# Side-chain swaps in a minibinder for a hemerythrin-like protein

The target is a hemerythrin-like domain-containing protein from Sordariales.

Target sequence: MPKISEAVKHDHALIKNVYHRLAAASPEDRKSDEFIWKLDRYLIVDDLLVTPALERYVVHGGKERHRRLSDDYDSASLHKLRRMQTFDPAEDSFESSLKAIWVDLEPHIREESTRDLEHLEENMSESESEALAKKYEGIKQLLQQPYGEDGAPDARTLSAILEMPRQELRVKIGLSQ

Starting binder: STEEMRKYLIERFGEENFEKLVEIFSDDDFDVEAAQSVITASGAGSSSEVIILLFEYVLDLKQ

Here is the predicted structure of the unmutated complex.
């Protein structure tokens, strides 16, 4: 049964792989939707499951550090991701936007994989870690299902997901603020 | 509010299916196949927004 650190590190590897393929592609072959979707899906489940687990299980530094990095990344990353969607993938401005996203994302992934997840596993039982991993993968599966195993949302759907911070989701669907 | 989320989710899934989903999402042994089946049966679809809101509701219950 996989542990939470294994599930999250698998997403880290996936995101890195898609980034590097996108960054290495010739301008006419670039397609950004897969990268944006893989990243957005990761951010959703990381914030819903990993951040609360760090808060619950790691007494000092885990929640504050992870939340601070996540807060900085969430606000800056959403803006950068929206900007990247406005550029034709063949343009130099797309390339600059992609690099700007990676500058923030790579350190976040590295610190999460080498420090935050280690602290989390040190403070969880094996059964707790396996249960969290099962929920992590299960939620990802529910989010992915409409688009098929290898698919991604179209650009309009991706834009809606990116513009819908969890607080604003409630407003957009008619819930009170 | 938690109550507003509850009302919205009941409207979206129906009360019986909503209660099943809350139980499934709350269980440490998360049965994703069961969750998918209930979502499909309710006719609500599996939009990412609704799935995120359901899980936020469950997290709020644990507060």
């Amino acid at each position: 049964m996989p542990k939470i650190s294994e599930a999250v590190k698998h997403d880290h590897a996936l995101i890195k792989n898609v980034y590097h393929r996108l960054a290495a592609a010739s301008p006419e072959d670039r397609k950004s939707d897969e990268f944006i979707w893989k990243l957005d899906r990761y951010l959703i489940v990381d914030d819903l499951l990993v951040t609360p687990a760090l808060e619950r299980y790691v007494v000092h530094g885990g929640k504050e550090r992870h939340r601070r990095l996540s807060d900085d990344y969430d606000s800056a990353s959403l803006h950068k991701l929206r900007r990247m969607q406005t550029f034709d993938p063949a343009e130099d401005s797309f390339e600059s936007s992609l690099k700007a996203i990676w500058v923030d994302l790579e350190p976040h992934i590295r610190e999460e994989s080498t420090r935050d997840l280690e602290h989390l596993e040190e403070n969880m039982s094996e059964s707790e870690s396996e249960a969290l991993a099962k929920k992590y993968e299960g939620i990802k599966q529910l989010l992915q299902q409409p688009y098929g195993e290898d698919g991604a949302p179209d650009a309009r759907t991706l834009s809606a997901i990116l513009e819908m911070p969890r607080q604003e989701l409630r407003v957009k669907i008619g819930l009170s603020q | 509010s938690t109550e507003e989320m509850r009302k919205y989710l009941i409207e979206r899934f129906g009360e019986e299916n909503f209660e099943k989903l809350v139980e499934i999402f709350s269980d440490d042994d998360f049965d994703v196949e069961a969750a998918q089946s209930v979502i499909t049966a309710s006719g609500a679809g599996s939009s990412s927004e609704v799935i995120i809101l359901l899980f936020e509701y469950v997290l709020d219950l644990k507060q």

All structures and binding outcomes here are computed, not measured.

## Step 1: D27S/I51V

The short version for D27S/I51V: likely no change in binding. Binder loop position 27 only grazes target K135 with either side chain. In helix 4, the smaller V51 still reaches target L142 and L143, preserving the hydrophobic contact. The starting binder remains the parent sequence.

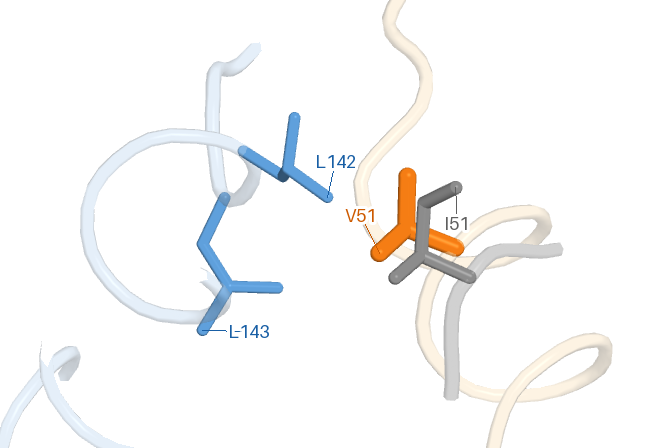
I51V beside target L142 and L143, with the old side chain gray, the new one orange and target residues blue. Throughout, dashed lines are the polar contacts of just the one model drawn; only those that persist from model to model count as bonds in the text.

## Step 2: Y8R/F25Y

The sequence containing Y8R/F25Y is predicted to bind far more loosely, and its placement is uncertain. In the parent sequence, Y8 in helix 1 rests on target I173, and F25 in helix 2 on target I139 and L142. Both swaps bring polarity to nonpolar partners, so either could be responsible.

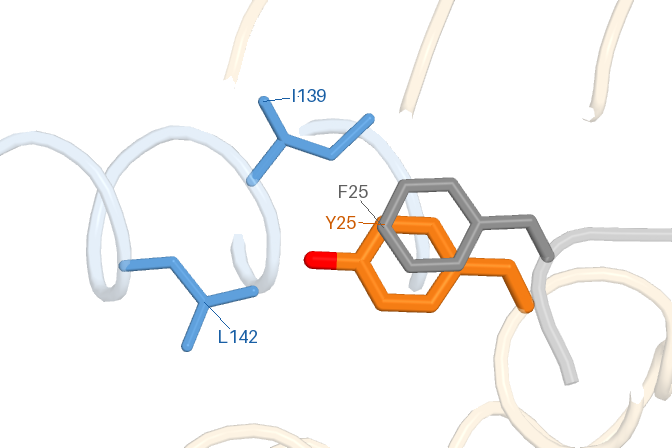
F25Y with target I139 and L142.

## Step 3: F30Y/E49D

Given F30Y/E49D, the variant is expected to fall far short of the parent sequence. Binder loop residue F30 lies across target K135, G138, I139 and L142, while binder E49 touches target L169. An added hydroxyl or a shortened acid might fit poorly, but there is no reliable model of the new contacts.

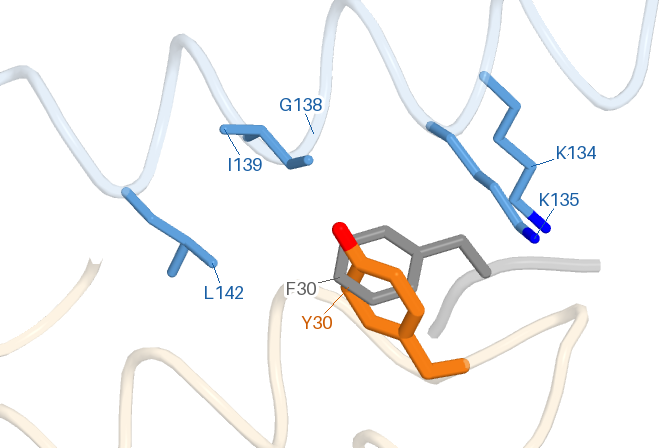
F30Y among target K134, K135, G138, I139 and L142.

## Step 4: A35W/S46M

For A35W/S46M, the short version is likely worse binding. Binder A35 in helix 3 sits against target L142, and loop residue S46 skims target L142 and P146. Larger side chains may crowd this area, though the variant cannot be placed with confidence.

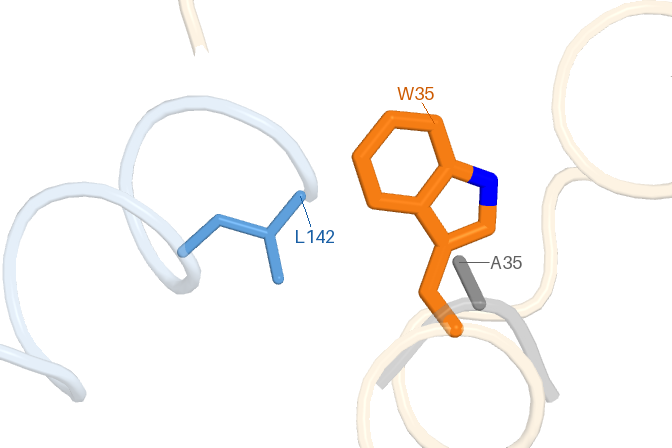
A35W beside target L142.

## Step 5: F30Y/E49S

With F30Y/E49S, the binder is predicted to hold the target much more loosely, with no dependable binding arrangement. The swap shared with step 3 casts suspicion on burying a hydroxyl at binder position 30. However, both variants also shorten E49, which could cost its contact with target L169.

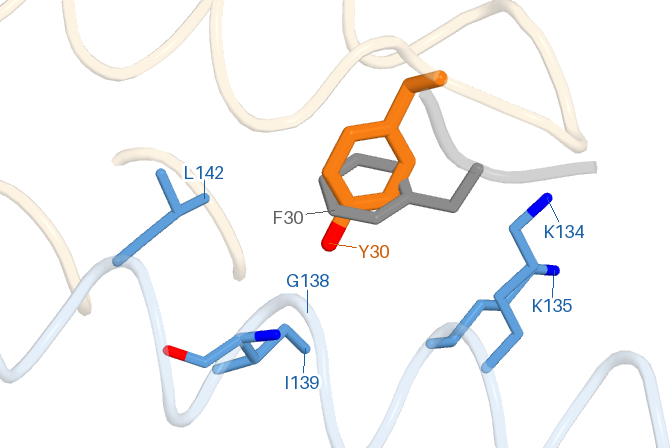
F30Y with target K134, K135, G138, I139 and L142.

## Step 6: F25M/I39T

Given F25M/I39T, the variant is expected to roughly equal the parent sequence, which stays. Binder M25 only brushes target K135 and L142, losing the backbone hydrogen bond to K135 and the contact with I139. Position 39 remains marginal. The binder shifts, loosening contacts with target L175 and S176, while its E49 gains target I161, perhaps in compensation.

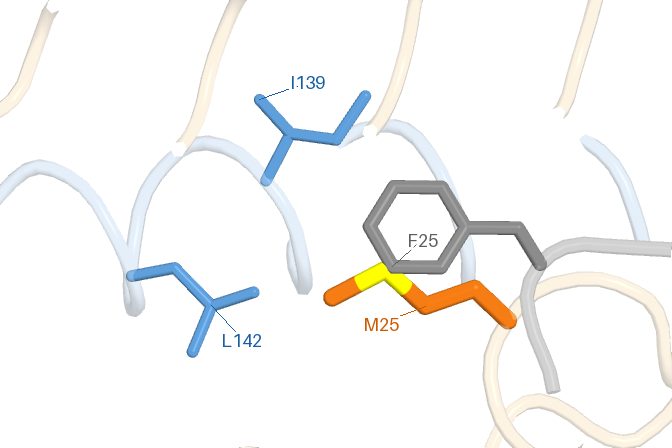
F25M near target I139 and L142.

## Step 7: M5K/V32A

In short, M5K/V32A likely weakens binding. Binder M5 leans on target L175, and V32 in helix 3 covers target G138, Q141 and L142. Lysine adds a charge beside a leucine and alanine offers less surface, but the modelled complex is too uncertain to show which matters.

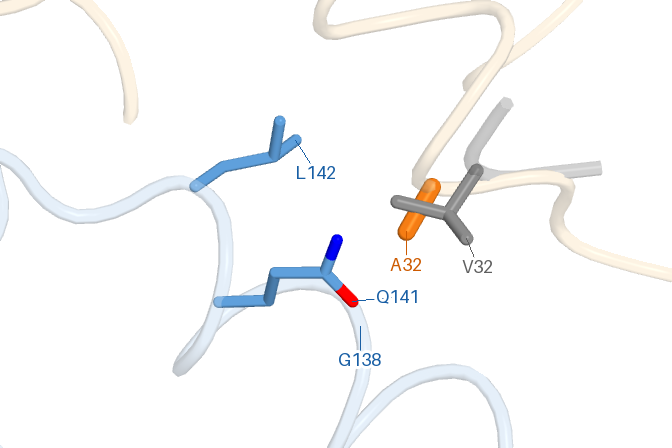
V32A with target G138, Q141 and L142.

## Step 8: S48L/E56Q

The sequence containing S48L/E56Q is predicted to bind more tightly and becomes the parent sequence. Both swaps lie in helix 4. Binder S48 hardly reaches target W37, L143 and I161, whereas leucine nestles against them, plausibly filling a hydrophobic hollow.

Binder Q56 gives up the salt bridge to target R170 and the contact with R166, and rests against target L48 and R170. Binder S46 also gains target P146, and binder L59 gains target L48. Neither swap can take sole credit.

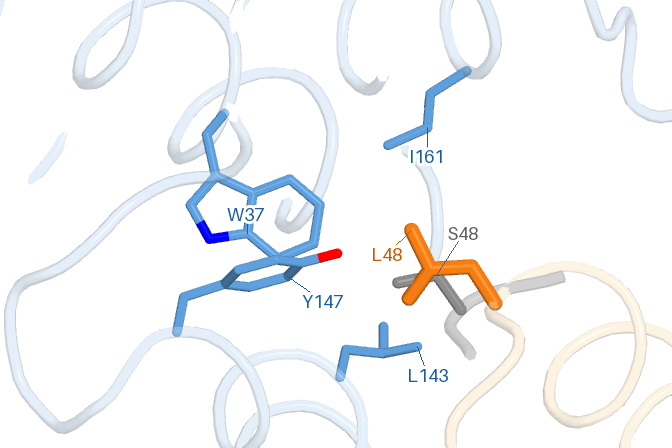
S48L among target W37, L143, Y147 and I161.

## Step 9: D27S/D28E

Given D27S/D28E, binding is expected to fall short of the parent sequence. These binder loop positions only skim target K135 and A131, before and after. Binder S46 loses target P146, but the local contacts do not explain the decline.

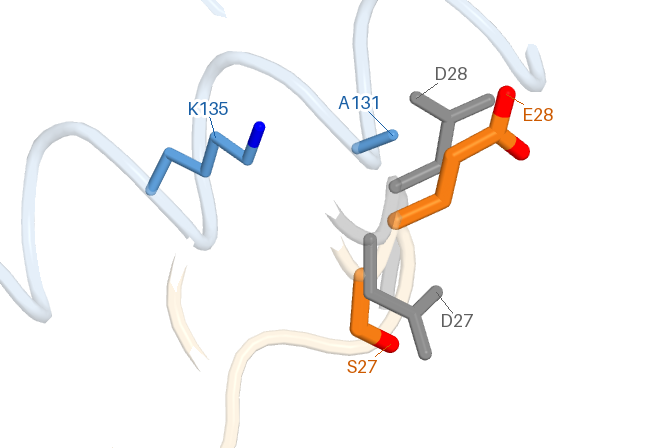
D28E and D27S near target A131 and K135.

## Step 10: D29E/I51V

The short version for D29E/I51V: likely worse binding. Binder E29 keeps the salt bridge to target K134, and position 51 trades target L143 for L142. I51V was tolerated in step 1, which hints that the longer acid is the cost, although the parent sequence has since changed.

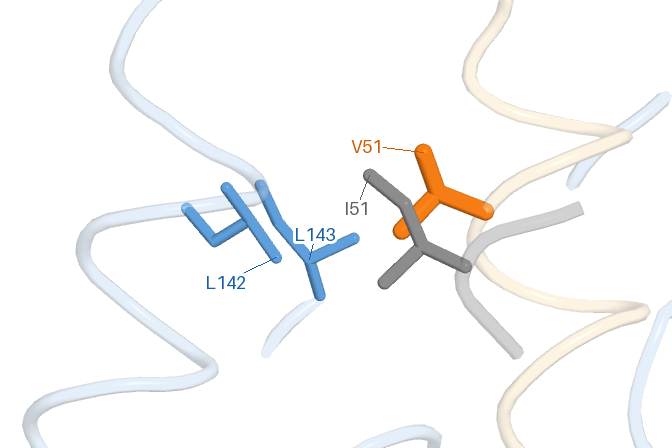
I51V with target L142 and L143.

## Step 11: G43L/Q56E

The sequence containing G43L/Q56E is predicted to bind far more loosely and cannot be placed reliably. Binder Q56, which touches target L48 and R170, reverts to a glutamate the starting design accommodated. Binder G43 has no lasting target contact, but its loop may need glycine's flexibility.

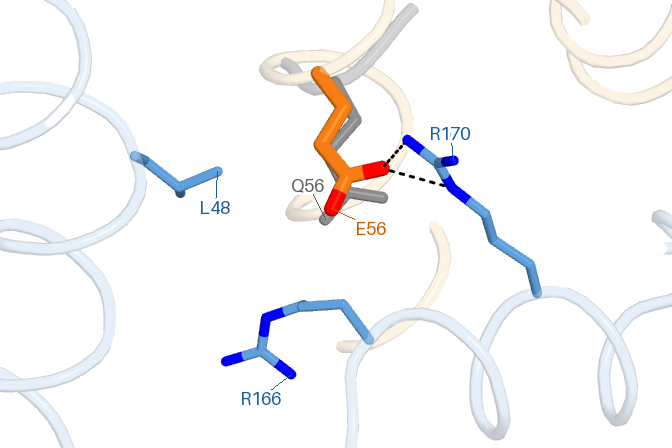
Q56E near target L48, R166 and R170.

## Step 12: F30L/L48R

With F30L/L48R, the variant is expected to trail the parent sequence by a wide margin, and its position is unresolved. The swaps remove the binder's ring from target K135, G138 and I139, and put a charge where leucine meets target W37, L143 and I161. Burying arginine is probably costly, though the lost ring may matter too.

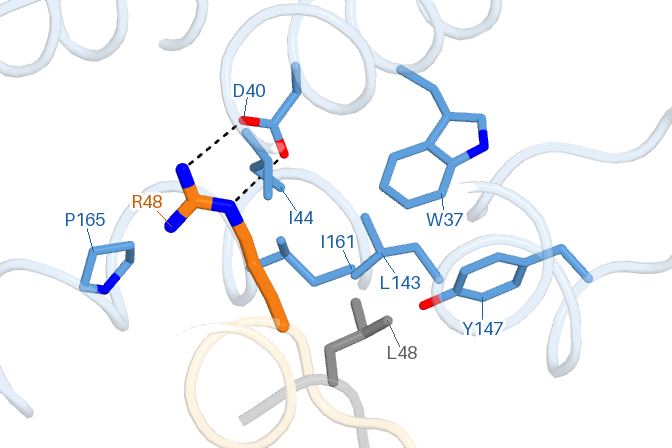
L48R with nearby target residues including W37, L143 and I161.

## Step 13: M5Q/I51L

In short, M5Q/I51L likely gives far better binding, and it becomes the parent sequence. Binder Q5 keeps methionine's contact with target L175 and also lies along R170, hydrogen bonding to it. An amide seems well suited to this border between nonpolar and charged surface.

Binder L51 leaves target L143 and only grazes L142. Binder F55 picks up L143 and binder E49 reaches target I161, while binder F25, S46 and L48 lose some contact. The gain could come from the hydrogen bond, the rearrangement or both.

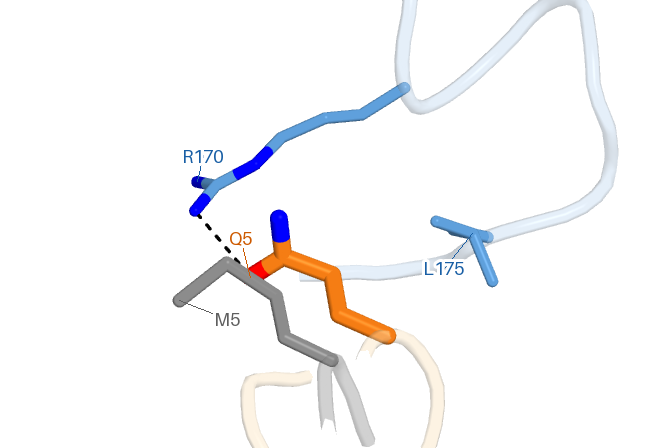
M5Q beside target R170 and L175.

## Step 14: Q5M/V32A

The sequence containing Q5M/V32A is predicted to bind much more loosely. Binder M5 retains target L175 but loses R170, and A32 keeps only target G138. Hydrogen bonds from binder S1 and E4 to target S176, and from binder E33 to target Q141, are also lost. Added hydrophobic contact elsewhere apparently cannot compensate.

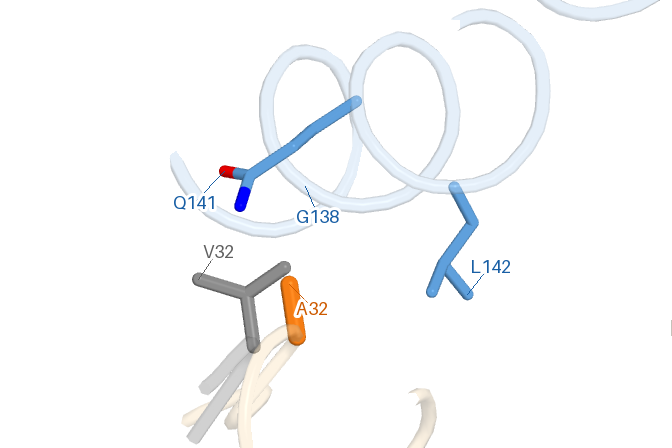
V32A beside target G138, Q141 and L142.

## Step 15: I39P/F55S

Given I39P/F55S, the variant is expected to fall far below the parent sequence, with no trustworthy placement. Binder F55 spans target L48, I139, L142 and L143, a hydrophobic patch that serine is too small and polar to cover. Proline may also distort helix 3, where I39 meets target L142.

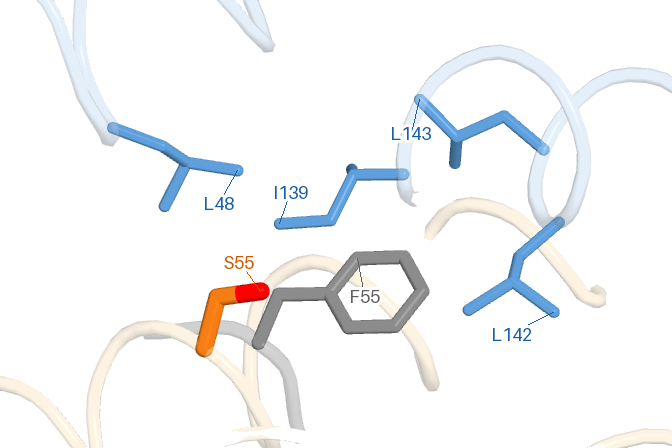
F55S laid onto the earlier design's pose, with target L48, I139, L142 and L143.

## Step 16: S26A/Q36R

The short version for S26A/Q36R: likely no change in binding. Binder position 26 stays clear of the target. R36 keeps its contacts with target L142 and Q145 and hydrogen bonds to Q141 and Q145. Binder V32 and E33 lose Q141, however, and A35 loses L142, so gains and losses may cancel. The parent sequence stays.

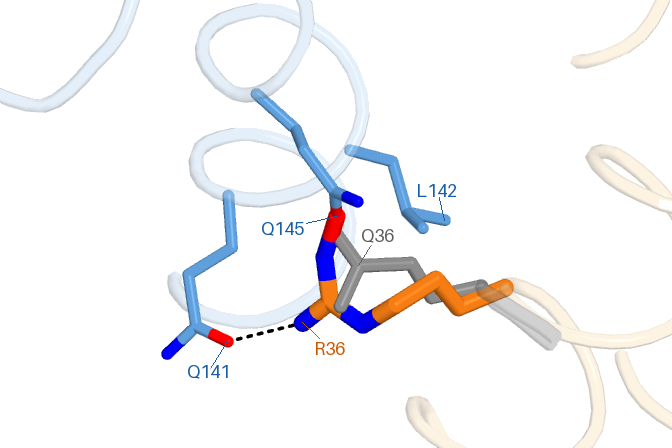
Q36R with target Q141, L142 and Q145.

## Step 17: S1H/Q36I

The sequence containing S1H/Q36I is predicted to bind more loosely. Binder H1 loses the backbone hydrogen bond to target S176. I36 touches target Q141 and L142 but leaves Q145, and binder E33 no longer bonds to Q141. Weaker polar contact at either site could explain the drop.

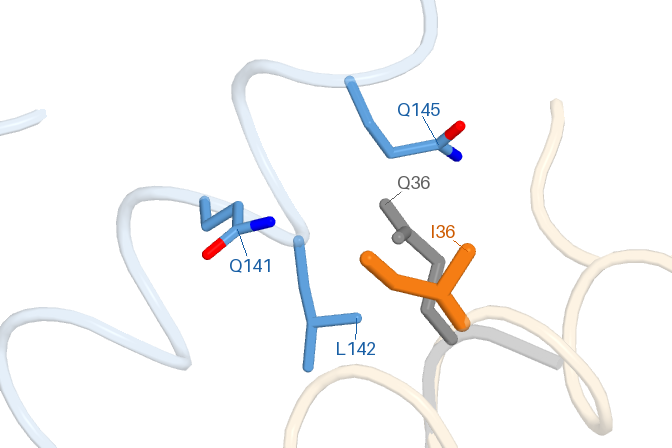
Q36I with target Q141, L142 and Q145.

## Step 18: T2R/V32A

Given T2R/V32A, the variant is expected to match the parent sequence, which is retained. Binder position 2 has no steady target partner either way, and A32 again keeps only target G138. Valine therefore seems dispensable, which points to the position 5 swap as the main cost in step 14, and perhaps in step 7.

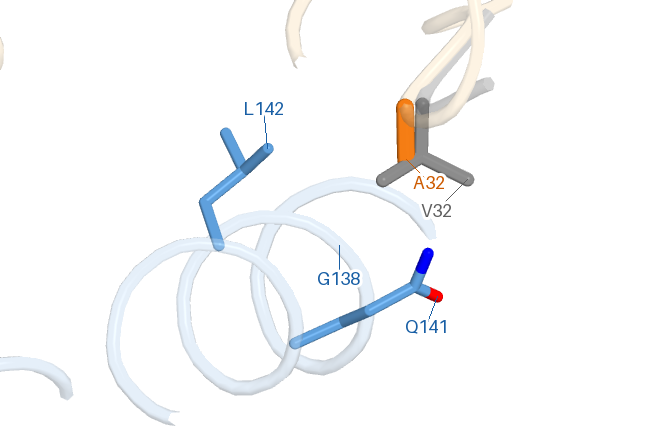
V32A near target G138, Q141 and L142.

## Step 19: D28P/F55Y

In short, D28P/F55Y likely means far worse binding. Binder position 28 still only brushes target A131. Binder Y55 keeps target L48 and I139 but exchanges L142 and L143 for L49 and K135, and the binder's hydrogen bonds to target S176 disappear. The hydroxyl may displace the ring, or proline may strain the loop.

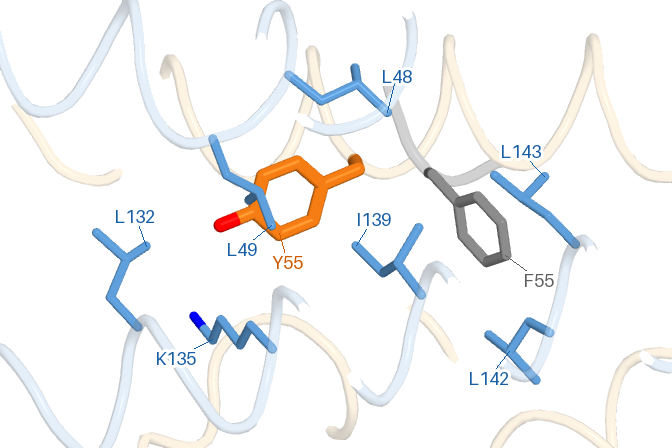
F55Y with target L48, L49, K135, I139, L142 and L143.

## The final design

The best design comes from step 13. It carries M5Q/S48L/I51L/E56Q and is predicted to bind far better than the start, with a confidently modelled interface.

Final binder: STEEQRKYLIERFGEENFEKLVEIFSDDDFDVEAAQSVITASGAGSSLEVLILLFQYVLDLKQ

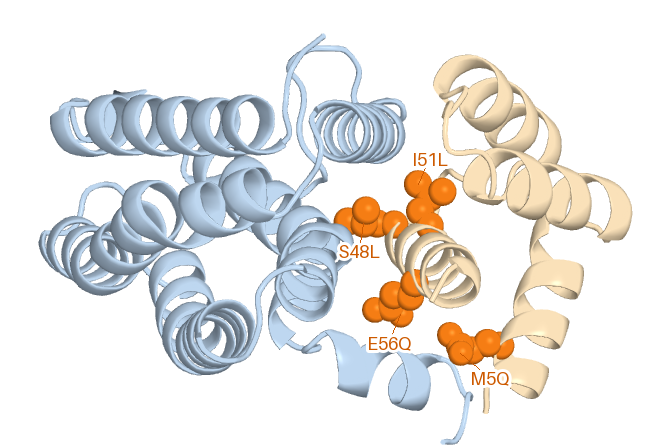
The final complex, with the target pale blue, the binder pale orange and the side chains that differ from the start as orange spheres.

## What this target wants

The predictions favor a hydrophobic center built on binder helix 4: leucine at 48 against target W37 and I161, and phenylalanine at 55 over target L48, I139, L142 and L143. Binder I52, L53 and L59, none of them varied, extend that surface. Binder F30 covers target G138, Y8 meets target I173, and small A35 fits against target L142.

At the edges, the predictions favor polar partners: binder Q5 for target R170, S1 and E4 for target S176, D29 for target K134, and E33 for target Q141. Glutamine or arginine at binder position 36 reaches target Q145. Binder L51 and Q56 belong to the favored pairs of swaps, though their own contributions are unknown. Binder positions 2, 26 and 32 appear tolerant of the swaps tried.

The predictions argue against charge at binder positions 8 and 48, tyrosine in place of F25, F30 or F55, shortening E49, bulk at 35, 43 or 46, and proline at 28 or 39. Because every swap came paired with another, each of these cautions is an inference.